The target is a DUF1330 domain-containing protein from Flavobacteriaceae.

Target sequence: MGSNTKETDRQFILKHLEAKSHTEINTEQLRAFSLLPMDKPVVMLNLLKFKETVIETGLTGAESYKNYMKAAMPYFQKANAEILYMGKPQRTLIGPENETLWDKILLIKYNTVADFLGMVKAEGYPSHLRDQALLDSRLIQCD

Starting minibinder sequence: MSERFRELLLELYEKLIRNNFEEEGEEVSDEEVAELAEESFRWFYGMFAWVFDDEDEVEEYIKKL

A model of the two together, with the target as the first chain:
Amino acid sequence: MGSNTKETDRQFILKHLEAKSHTEINTEQLRAFSLLPMDKPVVMLNLLKFKETVIETGLTGAESYKNYMKAAMPYFQKANAEILYMGKPQRTLIGPENETLWDKILLIKYNTVADFLGMVKAEGYPSHLRDQALLDSRLIQCD
Amino acid sequence: MSERFRELLLELYEKLIRNNFEEEGEEVSDEEVAELAEESFRWFYGMFAWVFDDEDEVEEYIKKL
Repeated sequence: MGSNTKETDRQFILKHLEAKSHTEINTEQLRAFSLLPMDKPVVMLNLLKFKETVIETGLTGAESYKNYMKAAMPYFQKANAEILYMGKPQRTLIGPENETLWDKILLIKYNTVADFLGMVKAEGYPSHLRDQALLDSRLIQCD
Repeated sequence: MSERFRELLLELYEKLIRNNFEEEGEEVSDEEVAELAEESFRWFYGMFAWVFDDEDEVEEYIKKL
């Protein structure tokens, strides 16, 4: 048989599993990031897609993300975070038709790699509130 | 955003700075806090305006800091 229906179904399933949500830090990339000079300035691009409803809270993802930001504010300040840009994507002019219209973009500068790492590793940093709010996300080192 | 709302957000930011110094066991003058806030507040303003709905919410948050 030139085309196996089971194999075609398997490839379809695997492809959809590969499109799964991403809200947690990639361990391999974090390891590579941690090898950078600790005093290097860092710019992070956040692409955020909010859940419609967060089961744990009964709130929308956007409302829950705002609650995360309120809880994280002291950590952001301590890490010398600077919000260079914040906005809501409106339209994709070049790209796959339905790939991502992200709900929110944040471009954040930290004075140093050490500041960013200190923030995300801090006891009490509310990473679980961030993860709860998001259907999908990207955290991309831009500089 | 009203001038009062902006003033409350600046007060919030100054308290975050002051609390950070206290956590480190360090002293800081009111003048030093004001200078640090003036240099960096603009980078937080958009986020504050997005996450807080009104002046009352900011006031309540400040009390809990």

All structures and binding outcomes described here are computed predictions, not measurements.

The first candidate carries W50E+V51A in binder helix 2, and its predicted binding is enhanced. W50 lay against target F50, Y65, K66, M86 and K104; E50 keeps the M86 contact and forms a salt bridge with K104. V51 packed against target K66, M69, K70 and M73, whereas A51 only grazes this helix. Charge pairing or reduced crowding could explain the gain. Both mutations are carried forward.

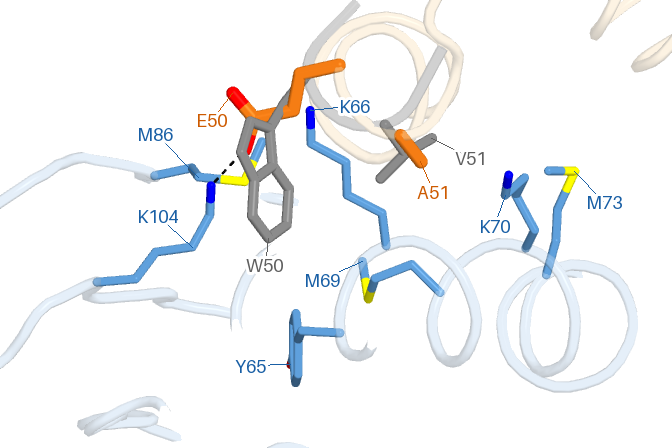
W50E+V51A near target K66, M69, M86 and K104, with old side chains in gray, new ones in orange and target residues in blue. Dashes in these pictures mark polar contacts in a single prediction; the description keeps to bonds found in a majority of the models.

According to the prediction, the M47L+F48V variant binds much worse than the best design so far. In helix 2, M47 reached target M69, F76, A81, I83 and I108, and F48 covered target M69, M73 and F76. The variant has no reliable placement, perhaps because the shorter side chains leave this hydrophobic patch underfilled.

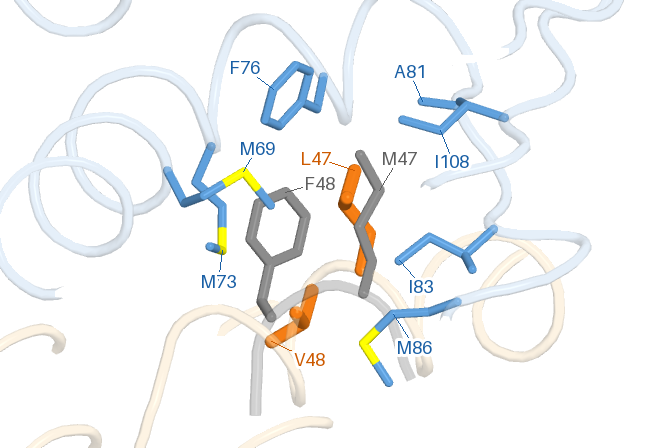
M47L+F48V with target M69, M73, F76 and I83.

Introducing L16I+N20D+W43K+M47L brings a large decline in predicted binding. In helix 1, I16 retains target M73 and P74 and adds Q77, while D20, like N20, skims target Q77 and K78. K43 stays against target E82 and hydrogen-bonds to I83, backbone to backbone. L47 gives up target A81 and I108 for M86. These modest shifts do not explain so large a loss.

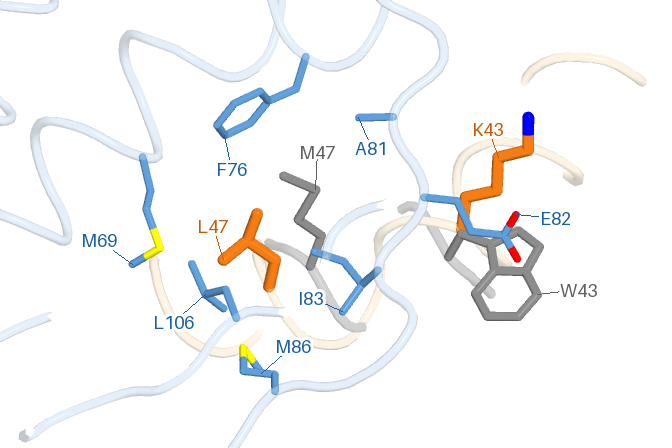
M47L+W43K with target M69, F76, E82, I83 and M86.

With Y13F+W43K+M47L+F48V, predicted binding is enhanced. F13 in helix 1 eases away from target Q77, and K43 trades the tryptophan's packing on target I83 for a backbone hydrogen bond. L47 sits among target M69, I83, M86 and L106, V48 keeps only target M73, and binder S40 gains a hydrogen bond to target Q77. M47L+F48V fared badly on its own, so its effect seems to depend on Y13F, W43K or both. All four mutations are carried forward.

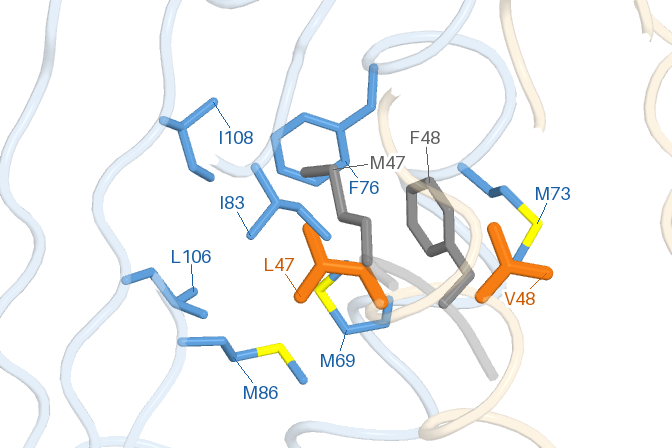
M47L+F48V with target M69, M73, I83, M86 and L106.

The I17A+E24R+S40T+E50K variant is predicted to bind much worse than the best design so far, and its position on the target is uncertain. Binder I17 and E24 had only marginal contacts, but S40 hydrogen-bonded to target Q77 and E50 paired with target K104. Reversing the charges at 50 and 24, near target K104 and K78, plausibly introduces repulsion.

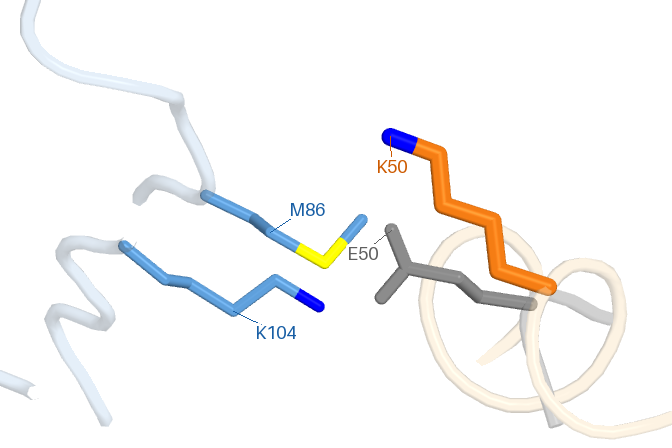
E50K with target M86 and K104.

Introduce L12R+E23Y+A51I+E57A, and predicted binding falls steeply, with no dependable binding mode. The mutations remove the acids that paired binder E23 with target K78 and binder E57, in helix 3, with target K70. They also put a charge where L12 met target M73 and add bulk at 51, close to the target helix. Any of these could contribute.

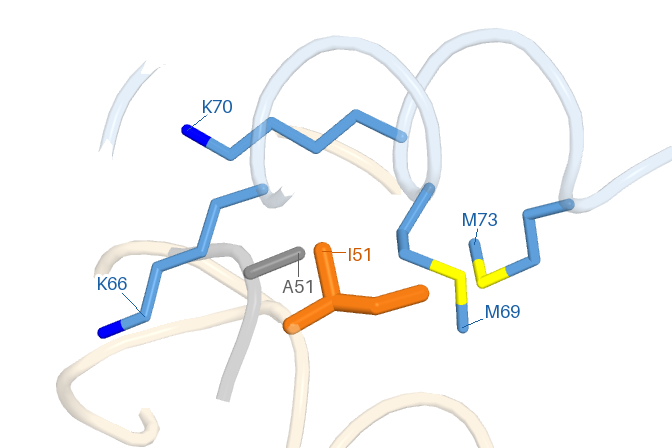
A51I with target K66, M69, K70 and M73.

The next candidate is N20Q+E23Y+F44L+A51Q; its predicted binding is greatly diminished. Previously, binder N20 hydrogen-bonded to target Q77, E23 paired with target K78, and F44 in helix 2 rested on target F76, A81 and I83. The model cannot place the variant with confidence. Like the preceding candidate, it loses the acid at 23 and enlarges residue 51, which makes those changes suspects.

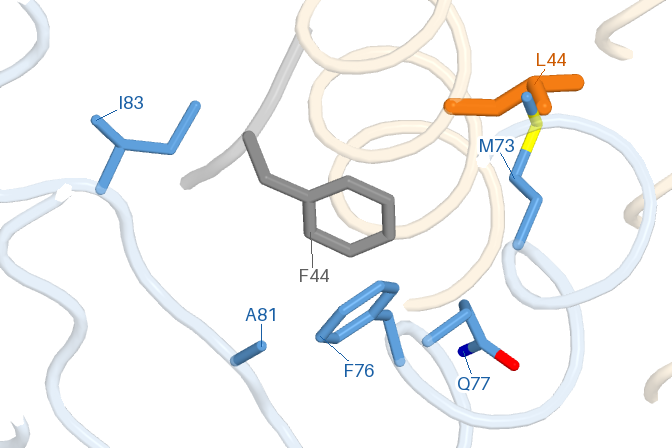
F44L, with the variant laid onto the earlier design's pose, beside target F76, Q77, A81 and I83.

According to the prediction, E24N+S40G+K43W+L65Q binds far more weakly than the best design so far, again without a trustworthy placement. Binder E24 hardly met the target, and L65 had no lasting contact. The likelier causes lie in helix 2: glycine cannot make the serine's hydrogen bond to target Q77 and may loosen the helix, while tryptophan removes a positive charge beside target E82.

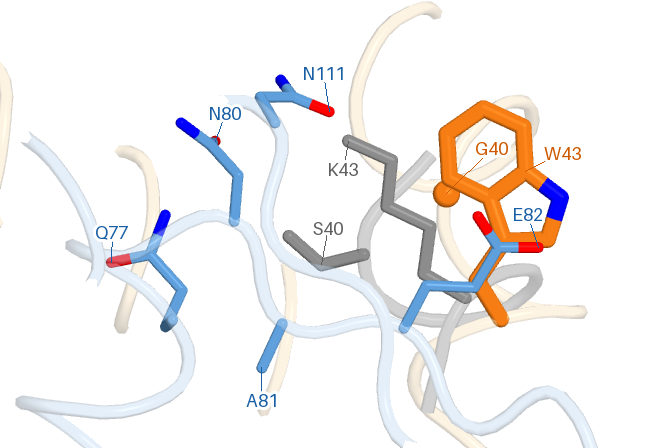
K43W+S40G with target Q77, N80, A81 and E82.

Introducing F44L alone gives a predicted improvement in binding. Leucine keeps the phenylalanine's contacts with target F76, A81 and I83 and adds Q77. Binder F13 now packs against target M73 and Q77, and L47 shifts from target M86 and L106 toward M73. The smaller side chain appears to let the binder settle against this target helix. F44L is carried forward, and the earlier loss with N20Q+E23Y+F44L+A51Q probably arose from its companions.

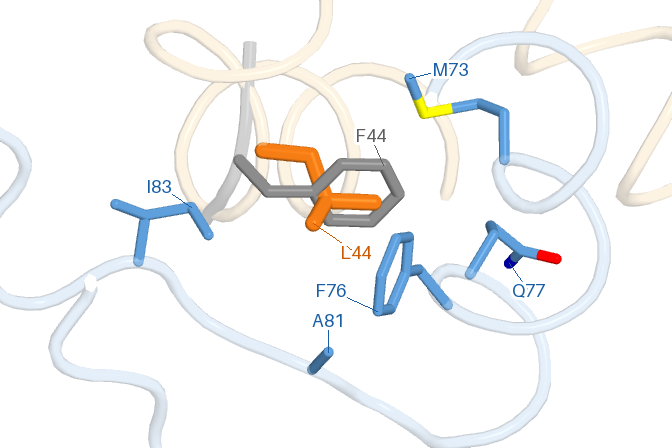
F44L with target M73, F76, Q77, A81 and I83.

In the V48I mutant, predicted binding is essentially preserved. Isoleucine touches target M73 just as valine did, and binder L44 and L47 pick up target M73 and L106, respectively. The extra methyl group seems to fit without adding much, so V48 stays.

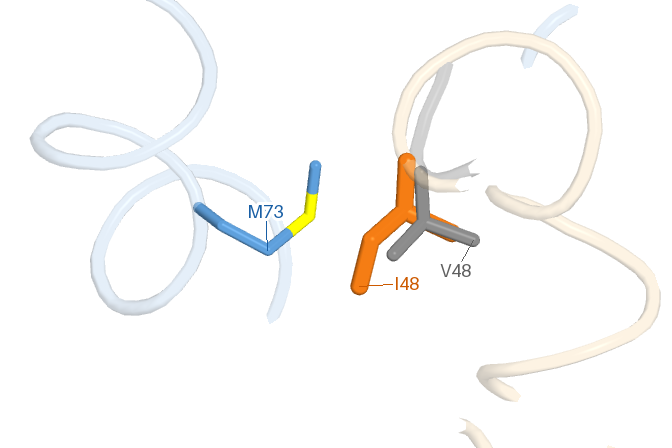
V48I with target M73.

The F13Y+L16S+N20A+E50P variant is modelled as binding much worse than the best design so far. Y13 keeps target M73 but loses Q77. S16 replaces leucine's packing on target P74 and Q77 with a hydrogen bond to Q77, while A20 loses its own bond to that residue. P50 gives up the salt bridge to target K104 and may distort helix 2. Binder L44 also leaves target F76 and I83, suggesting that the disruption reaches the hydrophobic center.

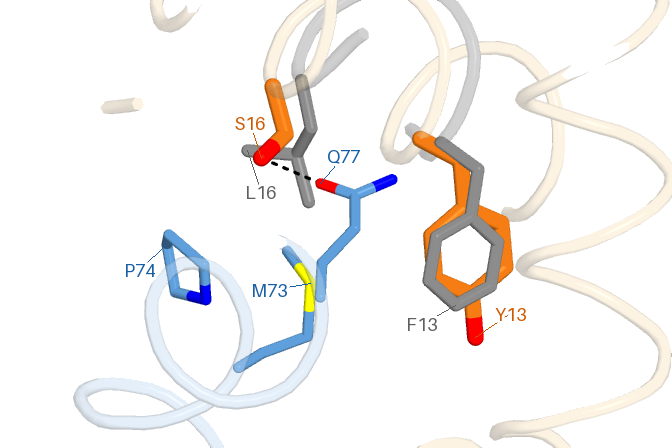
L16S+F13Y with target M73, P74 and Q77.

Introduce R42H+L44M+L47S+E50Q, all in helix 2, and the result is a sharp predicted decline. H42 loses arginine's salt bridge to target E82, and Q50 reduces the bridge with target K104 to a hydrogen bond. M44 no longer reaches target A81 or I83, and small, polar S47 leaves target M69, M73 and F76. Charge pairing and nonpolar packing weaken together, so their shares cannot be separated.

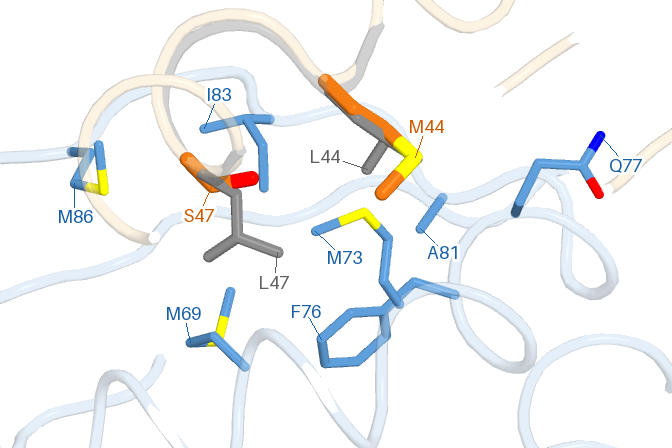
L44M+L47S with target M69, M73, F76, A81 and I83.

For V48T+E50W, predicted binding is about unchanged. T48 holds the valine's contact with target M73. W50 forfeits the salt bridge but spreads over target Y65, K66, M69, M86 and K104, with a hydrogen bond to K66 that involves the backbone. Broad packing may compensate for the lost charge pair, which hints that the first candidate's gain owed something to V51A. Neither mutation is kept.

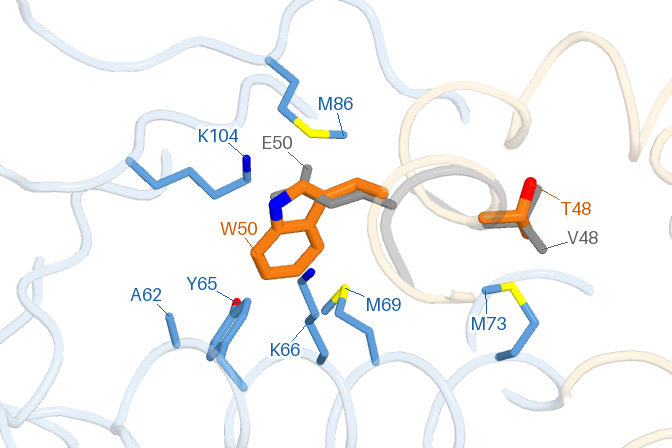
E50W+V48T with target Y65, K66, M69, M73, M86 and K104.

According to the prediction, L47Q+E50R binds far worse than the best design so far. The binder adopts a different pose, with Q47 against target F12, I13 and E52, and R50 forming salt bridges with target D9 and E52. A polar group in the hydrophobic patch and a positive charge facing target K104 probably both disfavor the original site.

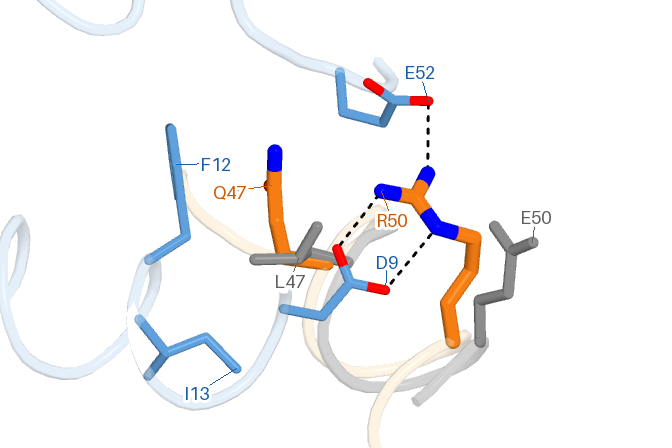
L47Q+E50R, with the old binder laid onto the new pose, beside target D9, F12, I13 and E52.

Introducing L44F+A51V, which restores two starting residues, causes a large drop in predicted binding. F44 keeps target F76 and Q77 but loses A81 and I83, and V51 adds target K70 to alanine's contact with M69. Binder F13 and L47 both lose target M73. The added bulk may prop the binder away from the target, consistent with the earlier benefit of F44L.

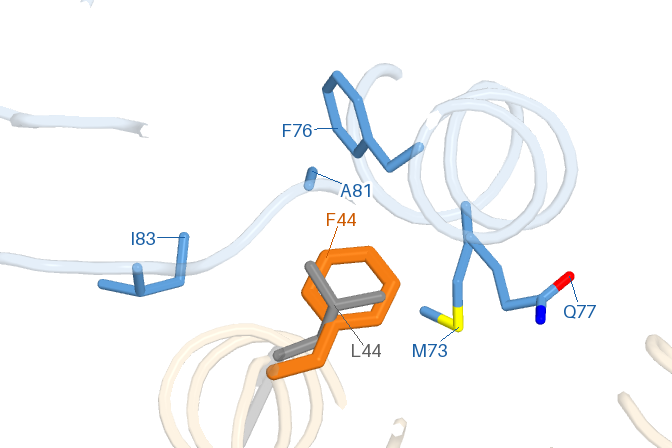
L44F with target F76, Q77, A81 and I83.

The L16W+I17Y+G46N+L47F mutant shows strongly diminished predicted binding. W16 keeps target P74 and Q77, Y17 presses more closely on Q77, and N46 brushes target I83 as well as M86. F47 retains leucine's partners and adds target L106. The contacts do not account for the loss, although the larger side chains could strain the fit.

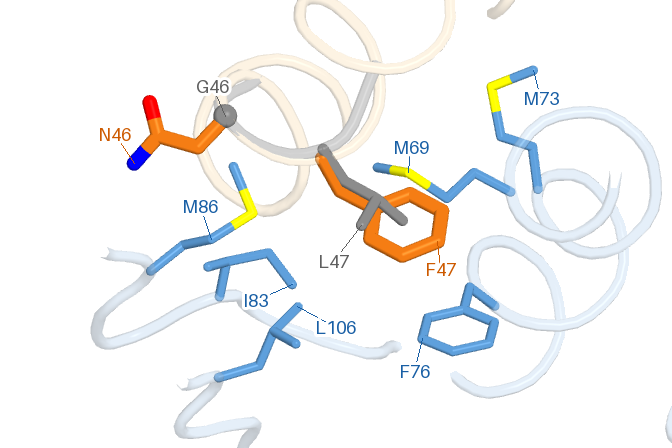
L47F+G46N with target M69, M73, F76, I83, M86 and L106.

The L16D+L44N variant is expected to bind much worse than the best design so far. D16 keeps target P74 but loses Q77. N44 exchanges leucine's packing for hydrogen bonds to target Q77 and the backbone of A81 and I83. Binder N20 and K43 lose their hydrogen bonds to target Q77 and I83, respectively. The new polar contacts apparently do not repay the loss of those bonds and of hydrophobic burial.

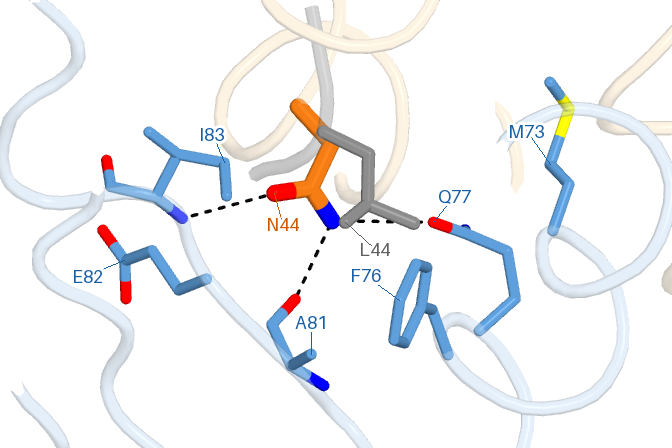
L44N with target F76, Q77, A81 and I83.

Introduce D53E, in the loop after helix 2, and there is no appreciable shift in predicted binding. Both acids form a salt bridge with target K66, whose flexible side chain can presumably accommodate either length. D53 stays.

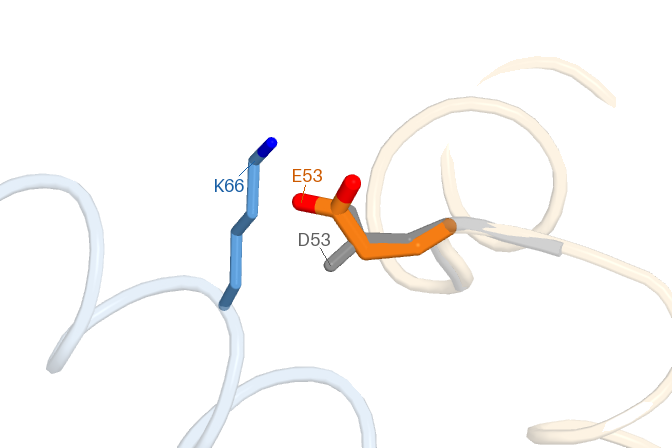
D53E with target K66.

The best design overall carries Y13F+W43K+F44L+M47L+F48V+W50E+V51A. It has a confidently modelled interface and is predicted to bind much better than the starting design.

Final sequence: MSERFRELLLELFEKLIRNNFEEEGEEVSDEEVAELAEESFRKLYGLVAEAFDDEDEVEEYIKKL

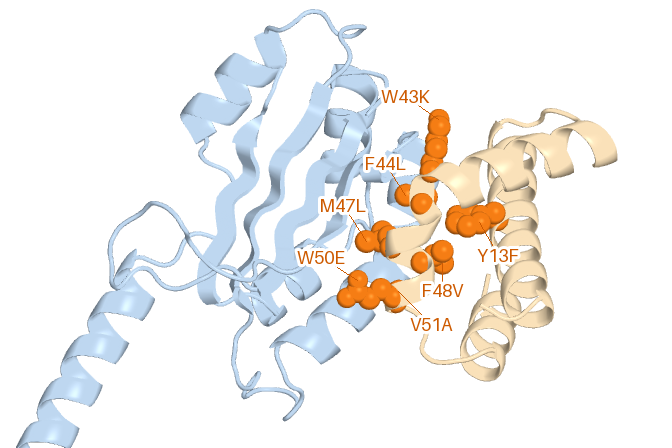
The whole final complex, with the target in pale blue, the binder in pale orange and side chains that differ from the start as orange spheres.

The predictions favor a binder that covers the target's hydrophobic patch of M69, M73, F76, A81 and I83 with moderately sized nonpolar side chains. Binder L44 and L47 form the center, and leucine over phenylalanine at 44 is the only gain traced to a single mutation. Position 48 accepts valine, isoleucine or, alongside W50, threonine against target M73. Alanine is favored at 51, while F13 and L16 cover target M73, P74 and Q77.

Around this center, the favored design matches the target's charges. Binder E23, E50 and E57 pair with target K78, K104 and K70, respectively, and either acid at 53 pairs with target K66. Tryptophan is a workable alternative at 50, at least alongside T48. Binder R42 and K43 lie against target E82, and N20 and S40 hydrogen-bond to target Q77.

The predictions disfavor polar residues at 16, 44 and 47, added bulk at 44, 47 and 51, a positive charge or proline at 50, and removal of the peripheral salt bridges. Most of these warnings come from combined mutations, so they describe tendencies, and the same mutation can fare differently with different neighbors.